Side-chain replacements in a minibinder against a Streptomyces Roadblock/LAMTOR2 domain-containing protein

The target, a Roadblock/LAMTOR2 domain-containing protein from Streptomyces or possibly one domain of it, had the sequence: MLAQNPGALVICDFLIGQEDVVVHTVATRERQAINPLAPAIQQQAGLDLEALSAYLKQAGEAGAGKPVVTASGNVAAVRLKLEGKGDAFLVVAVGDRPGAQDSARVSALAKALASQVR

The starting design was a 66-residue minibinder: MPTLRQRIVQTGDRIRITVTLTDDDGDEKTVTIRMDSDGDPDEIRERVLELLAAVVKRFFFYFLFN

Computed backbone of the complex, before any changes:
Amino acid sequence: MLAQNPGALVICDFLIGQEDVVVHTVATRERQAINPLAPAIQQQAGLDLEALSAYLKQAGEAGAGKPVVTASGNVAAVRLKLEGKGDAFLVVAVGDRPGAQDSARVSALAKALASQVR
Amino acid sequence: MPTLRQRIVQTGDRIRITVTLTDDDGDEKTVTIRMDSDGDPDEIRERVLELLAAVVKRFFFYFLFN
Repeated sequence: MLAQNPGALVICDFLIGQEDVVVHTVATRERQAINPLAPAIQQQAGLDLEALSAYLKQAGEAGAGKPVVTASGNVAAVRLKLEGKGDAFLVVAVGDRPGAQDSARVSALAKALASQVR
Repeated sequence: MPTLRQRIVQTGDRIRITVTLTDDDGDEKTVTIRMDSDGDPDEIRERVLELLAAVVKRFFFYFLFN
């Protein structure tokens, strides 16, 4: 069948009105679509391995459409609800480093994107 | 893994959009589009989010069914 294409990645990087936002999205044929995004989450949120592991579990256990914000406040991950088998995740990062970002802002962006992708 | 990357940069009244597609073999194709925009940054950002959502749906649908 289509074993050679186990997933697909869309990345959008936009700088509008002095606000830098990066969105990573991935769909996979297997569960745990958040795992391919783990390096990006770690780098953007500044997490050590223990914090990253805990975050991935928390975000992976949240329901589709429910963003989970990193303790740094600048990154949110949300599972996407897509038709069919497989899994999909979206990660929004605002700014290029942890701290100082309004966690409500990044959560709202992630939630808005997840609701528009059905 | 096939990848679509978009980069959208507003500078003054201008917007530059770069779209790069990378296939399974690592071959890349890039298109750059330049346009004028006199819109409010918040309005432009909202439109960018709508575009991103549409692109994600179409790109994932294509690869999940092929």

Every structure and binding outcome described here was predicted by computation, not measured.

The starting design met the target in two ways. Its N-terminal loop and first strand paired with a target strand, through backbone hydrogen bonds from binder P2, L4, Q6, I8 and Q10 to target L9, I11, D13 and L15. Alongside, its helix lay across a largely nonpolar surface, running from target I16 and F14 past V10 to A27 and bordered by the helical residues L113, Q116 and V117. Each round made several replacements at once in the best design so far, called the parent, so the part played by any single replacement could only be inferred.

Round 1 introduced Q6Y, I8T and R45Q, which were predicted to impair binding severely. In the parent, strand residues Q6 and I8 rested on target C12 and F14, while helix residue R45 formed a salt bridge with target E19 and a hydrogen bond to the backbone of I16. The variant could not be placed reliably on the target. Loss of the charge pair and poorer nonpolar cover of F14 were possible causes.

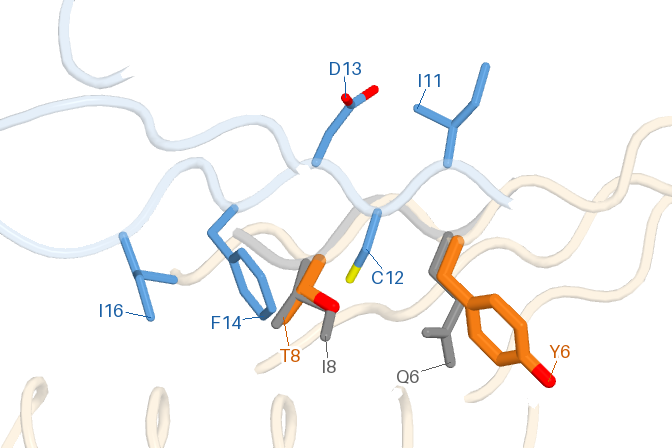
Binder replacements I8T and Q6Y near target C12, D13 and F14, with old side chains in gray, new ones in orange and target residues in blue. Dashes in these pictures mark polar contacts in a single prediction; the discussion ignores those that don't recur across predictions.

Given P2A, F59Q and L64I in round 2, the binder was expected to bind far worse. Binder P2 had paired with target L9, F59 had covered target A8 and V10, and L64 had made a backbone hydrogen bond to target R29. No dependable model of the new contacts emerged, although a polar glutamine would be a poor match for alanine and valine.

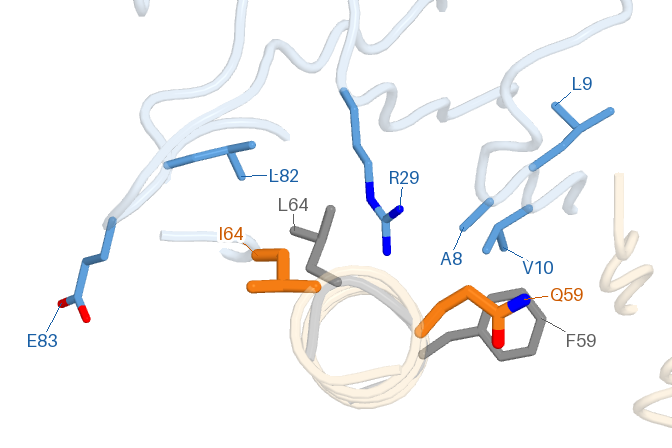
L64I and F59Q, with target A8, V10, R29 and L82.

The P2K, A53S, F60R and N66V variant of round 3 probably bound far less strongly, according to the prediction. Binder A53 had touched target Q116, N66 had only grazed the target, and F60 had spread over target A8, V10, T25, V26 and A27. The variant's position was uncertain, but placing a charged arginine on that mostly nonpolar patch was a plausible liability.

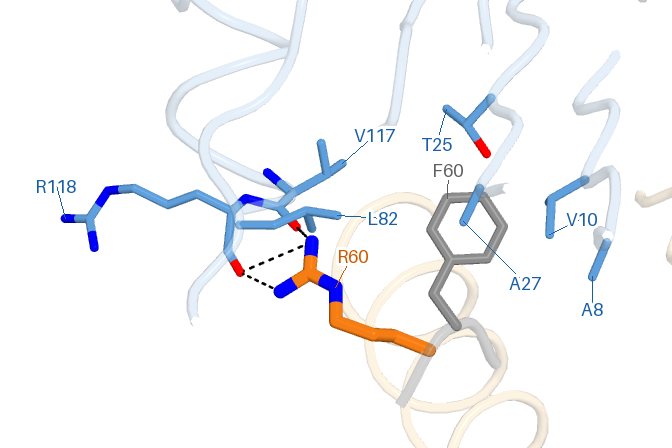
F60R among target A8, V10, T25 and A27.

With R45T, V56T and F59E in round 4, the modelled binder appeared to bind much less tightly, and its placement was unresolved. Threonine could not reproduce the salt bridge from R45 to target E19. The other replacements put polar groups where V56 had met target V10, T25 and V117 and where F59 had met A8 and V10, and such groups are generally costly to bury.

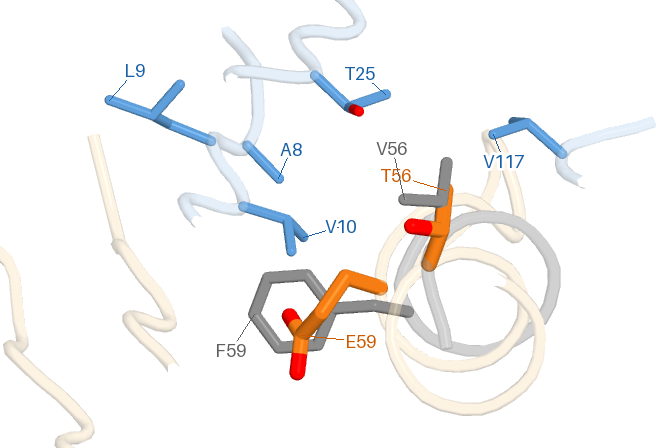
V56T and F59E, with target A8, V10, T25 and V117.

In round 5, M1G, L4D and P41F seemed from the prediction to be strongly unfavorable to binding. Binder M1 had lain against target G7, A8, L9 and V26, L4 against V10, and P41 against G17. No trustworthy arrangement was found for the variant. Aspartate favors strands poorly and would have faced a valine, so it may have disturbed the pairing.

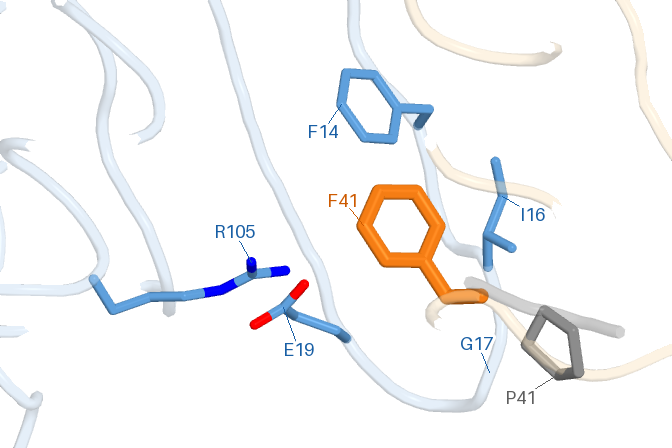
P41F laid onto the parent's pose, near target I16, G17 and E19.

Round 6 brought R5K, V48I and L64Q, which were computed to impair binding greatly. Binder R5 had leaned on target I11, V48 had sat against F14 and I16, and L64 had bonded to R29. With no reliable structure for the variant, these contacts did not explain so large a loss from mostly conservative changes.

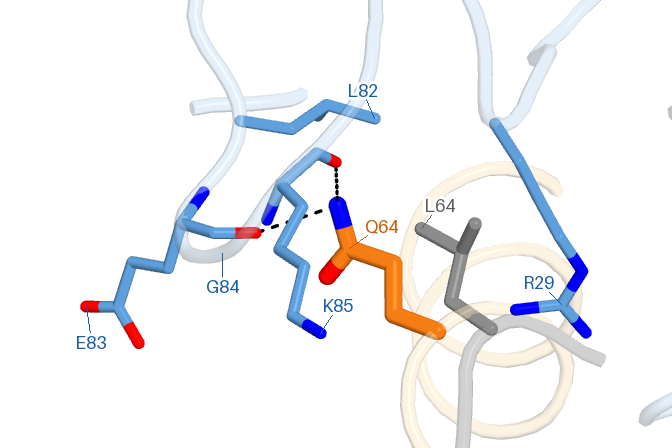
L64Q near target R29, L82 and E83.

Given Q6I, P41Y and F60E in round 7, the binder was expected to bind worse. I6 preserved the strand pairing, and Y41 reached target I16 as well as G17. E60, however, retained only A27 of the target patch that phenylalanine had covered, and binder R45 lost its hydrogen bond to target I16. These losses presumably outweighed the gains.

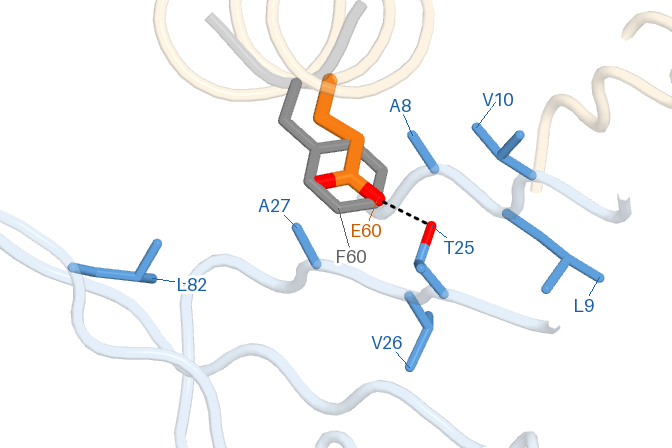
F60E, with target A8, V10, T25, V26 and A27.

The R5K, Q6H, L52I and N66V variant of round 8 was predicted to bind less strongly. K5 and H6 kept their predecessors' contacts, I52 exchanged target V23 for F14, and V66 made no lasting contact. Binder L4 also lost its packing against target V10, but these modest shifts offered no clear cause. The starting design remained the parent.

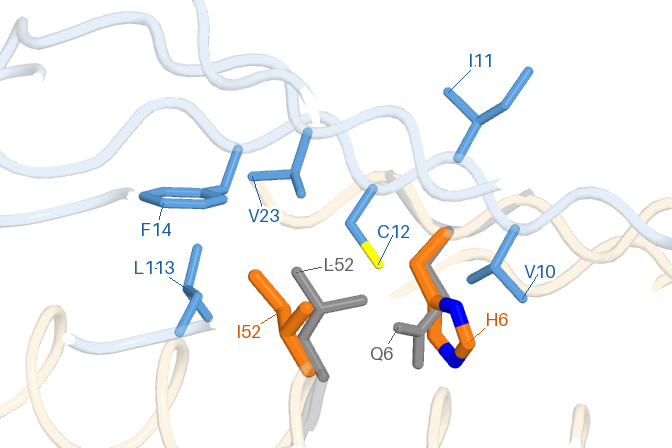
L52I and Q6H among target C12, F14, V23 and L113.

With Q6M, L49Y and E50R in round 9, the modelled binder appeared to bind more tightly. Y49 kept the leucine's contacts with target F14 and L113 and extended to L109, suggesting that a ring better filled the space between the target's strand and helix. M6 still paired with the target strand and rested on C12, a suitable neighbor for a nonpolar side chain. R50, like the glutamate before it, only brushed target Q116. All three replacements were carried forward.

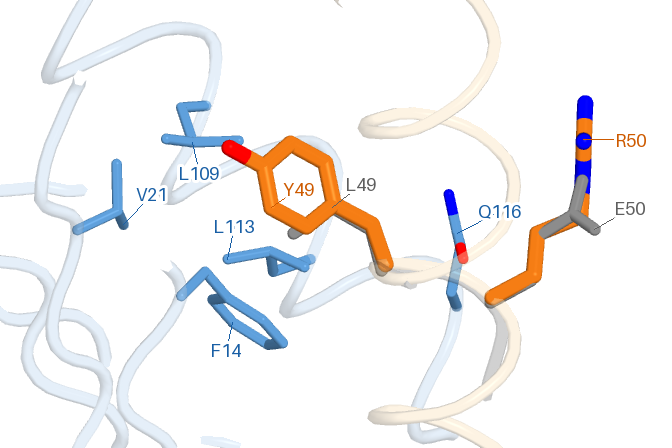
L49Y and E50R, with target F14, L109, L113 and Q116.

In round 10, I15L, S37V, F63Y and L64F seemed from the prediction to be favorable to binding. L64 had no stable target contact in this parent, whereas F64 lay against target G7, A27, T28 and R29. The broad ring thus extended the interface at the end of the helix and was the likeliest contributor. Binder L15 scarcely reached the target, V37 made no lasting contact, and Y63 gave up a backbone hydrogen bond to target R29. All four replacements entered the parent.

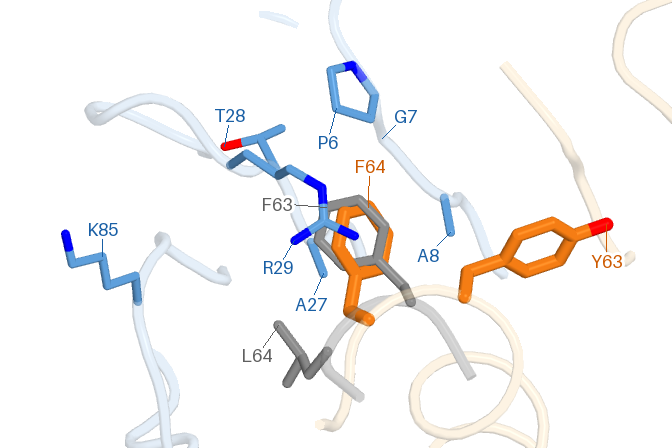
L64F and F63Y near target G7, A8, A27, T28 and R29.

Round 11 introduced R5L, R50H, F59L and F64D, which were predicted to impair binding. Contacts at binder positions 5 and 50 were unchanged. L59, by contrast, lost target A8 and hardly reached V10, while D64 kept only a glancing contact with target R29. Nearness to that arginine apparently did not let aspartate make up for the lost aromatic packing.

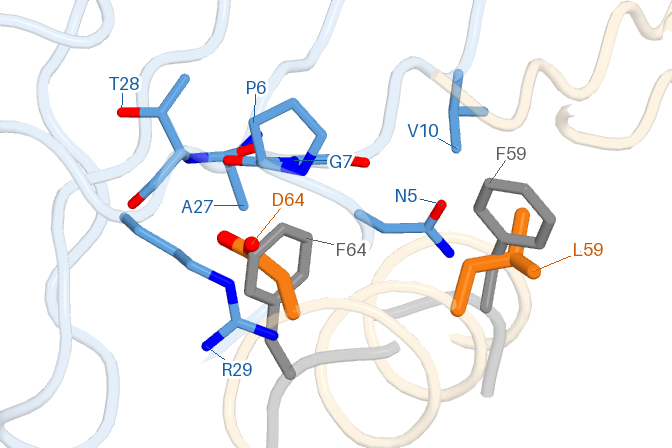
F64D and F59L, with target G7, V10, A27 and R29.

Given Q10V, R45V and F60L in round 12, the binder was expected to bind far worse. V10 still paired with target L15, but the valines could not form the side-chain hydrogen bonds to the backbone of target G17 and I16, or the salt bridge to E19. L60 touched only target A27. The interface had thinned at both ends, which may account for the size of the loss.

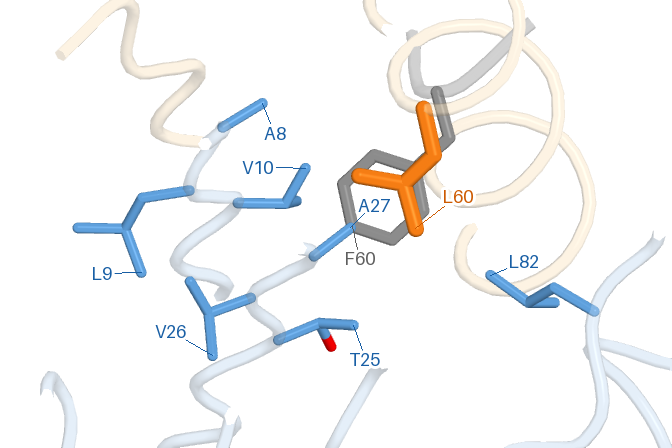
F60L among target A8, T25, V26, A27 and L82.

The R5L, Q10M, I44R and Y49M variant of round 13 probably bound far less strongly, as modelled. L5 and M49 kept the same target partners. M10 lost its hydrogen bond to target G17, neither M10 nor R44 held the former packing against I16, and binder R45 no longer bonded to the I16 backbone. The damage therefore seemed to center on target I16 and G17.

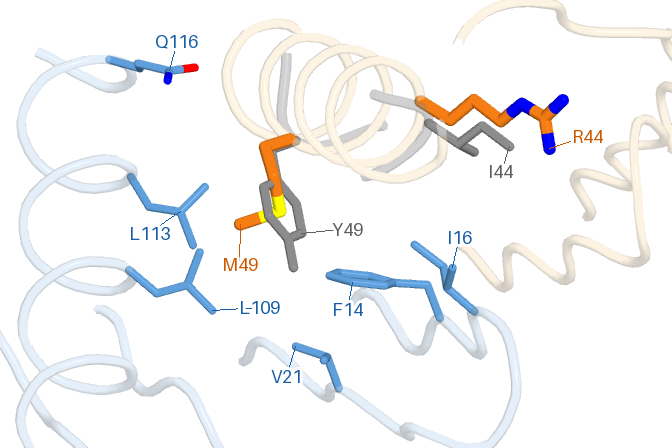
Y49M and I44R, with target F14, I16, L109 and L113.

With T3I, A53G and K57R in round 14, the modelled binder appeared to bind more tightly. R57 retained the lysine's hydrogen bond to the backbone of target Q116 and its packing against V117, and also reached R118. I3 offered target L9 a more hydrophobic partner. G53 largely withdrew from target Q116 and V117, so any benefit from it was not evident in the contacts. This variant became the parent.

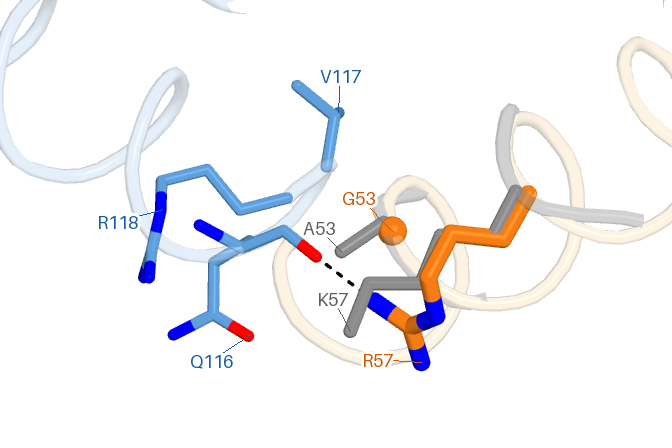
K57R and A53G beside target Q116, V117 and R118.

In round 15, I8V, K29A and L52G seemed from the prediction to be of little consequence for binding. V8 maintained the strand pairing and the contact with target F14, and binder position 29 had no steady contact before or after. G52 surrendered most of the leucine's packing against target C12, F14 and V23, while binder R50 gained contact with Q116. The contacts did not clearly explain this tolerance, and the parent was retained.

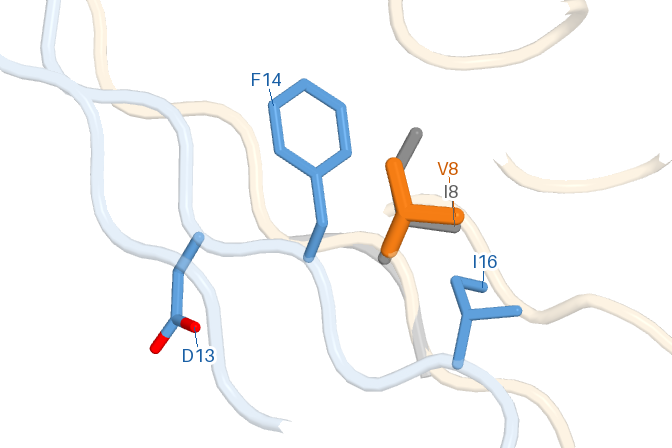
I8V near target D13, F14 and I16.

Round 16 restored three starting residues through M6Q, Y49L and F64L, which were computed to impair binding severely. Q6 and L49 both lost target F14, L49 also lost L109, and L64 kept only A27. Binder R45 again lost its hydrogen bond to target I16. The result supported the value of M6, Y49 and F64 as a group, without separating their contributions.

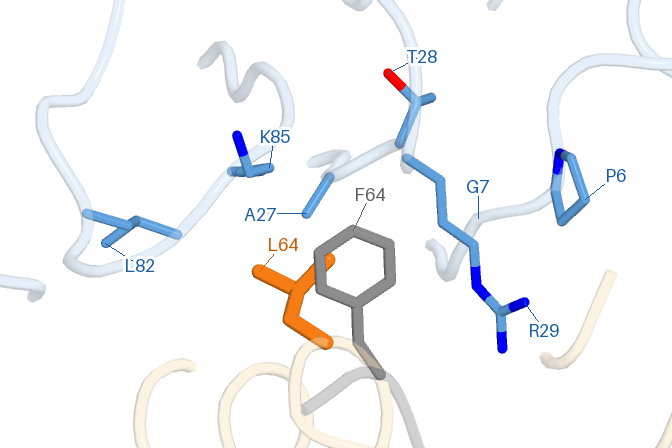
F64L, with target G7, A27, T28 and R29.

The best design overall came from round 14 and was predicted to bind far better than the start, with a confidently modelled interface. It carried T3I, Q6M, I15L, S37V, L49Y, E50R, A53G, K57R, F63Y and L64F.

Its sequence was: MPILRMRIVQTGDRLRITVTLTDDDGDEKTVTIRMDVDGDPDEIRERVYRLLGAVVRRFFFYYFFN

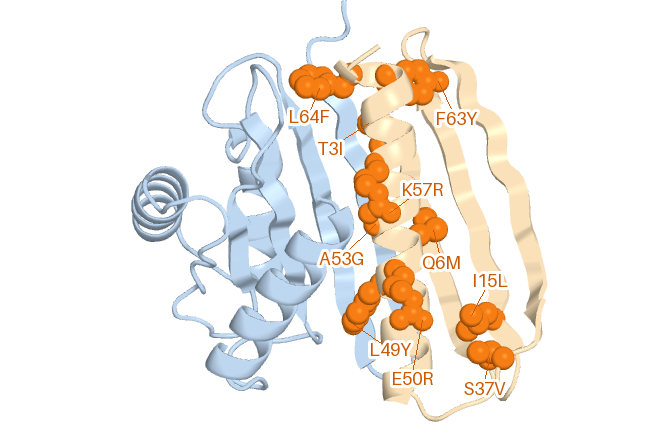
The whole final complex, with the target in pale blue, the binder in pale orange and the side chains that differ from the start as orange spheres.

Taken together, the predictions favored a binder whose backbone at positions 2, 4, 6, 8 and 10 paired with the target strand from L9 to L15, with nonpolar side chains at 4, 6 and 8 covering target V10, C12 and F14. Around target I16, G17 and E19, they favored a hydrophobic residue at binder position 44 and the hydrogen-bond donors Q10 and R45, the latter also supplying a salt bridge. Along the helix, they favored aromatic rings: Y49 against target F14, L109 and L113, and F59, F60 and F64 over the surface around target A8, V10 and A27. Binder V56 and R57 completed the contact with target V117, while smaller residues at 8 and 52 were tolerated in the one combination of valine and glycine tested. Although no replacement was examined alone, the predictions consistently disfavored variants that removed the donors at 10 or 45, put charged or polar groups at 4, 44 or 56, or had aliphatic or charged side chains in place of the rings at 59, 60 and 64.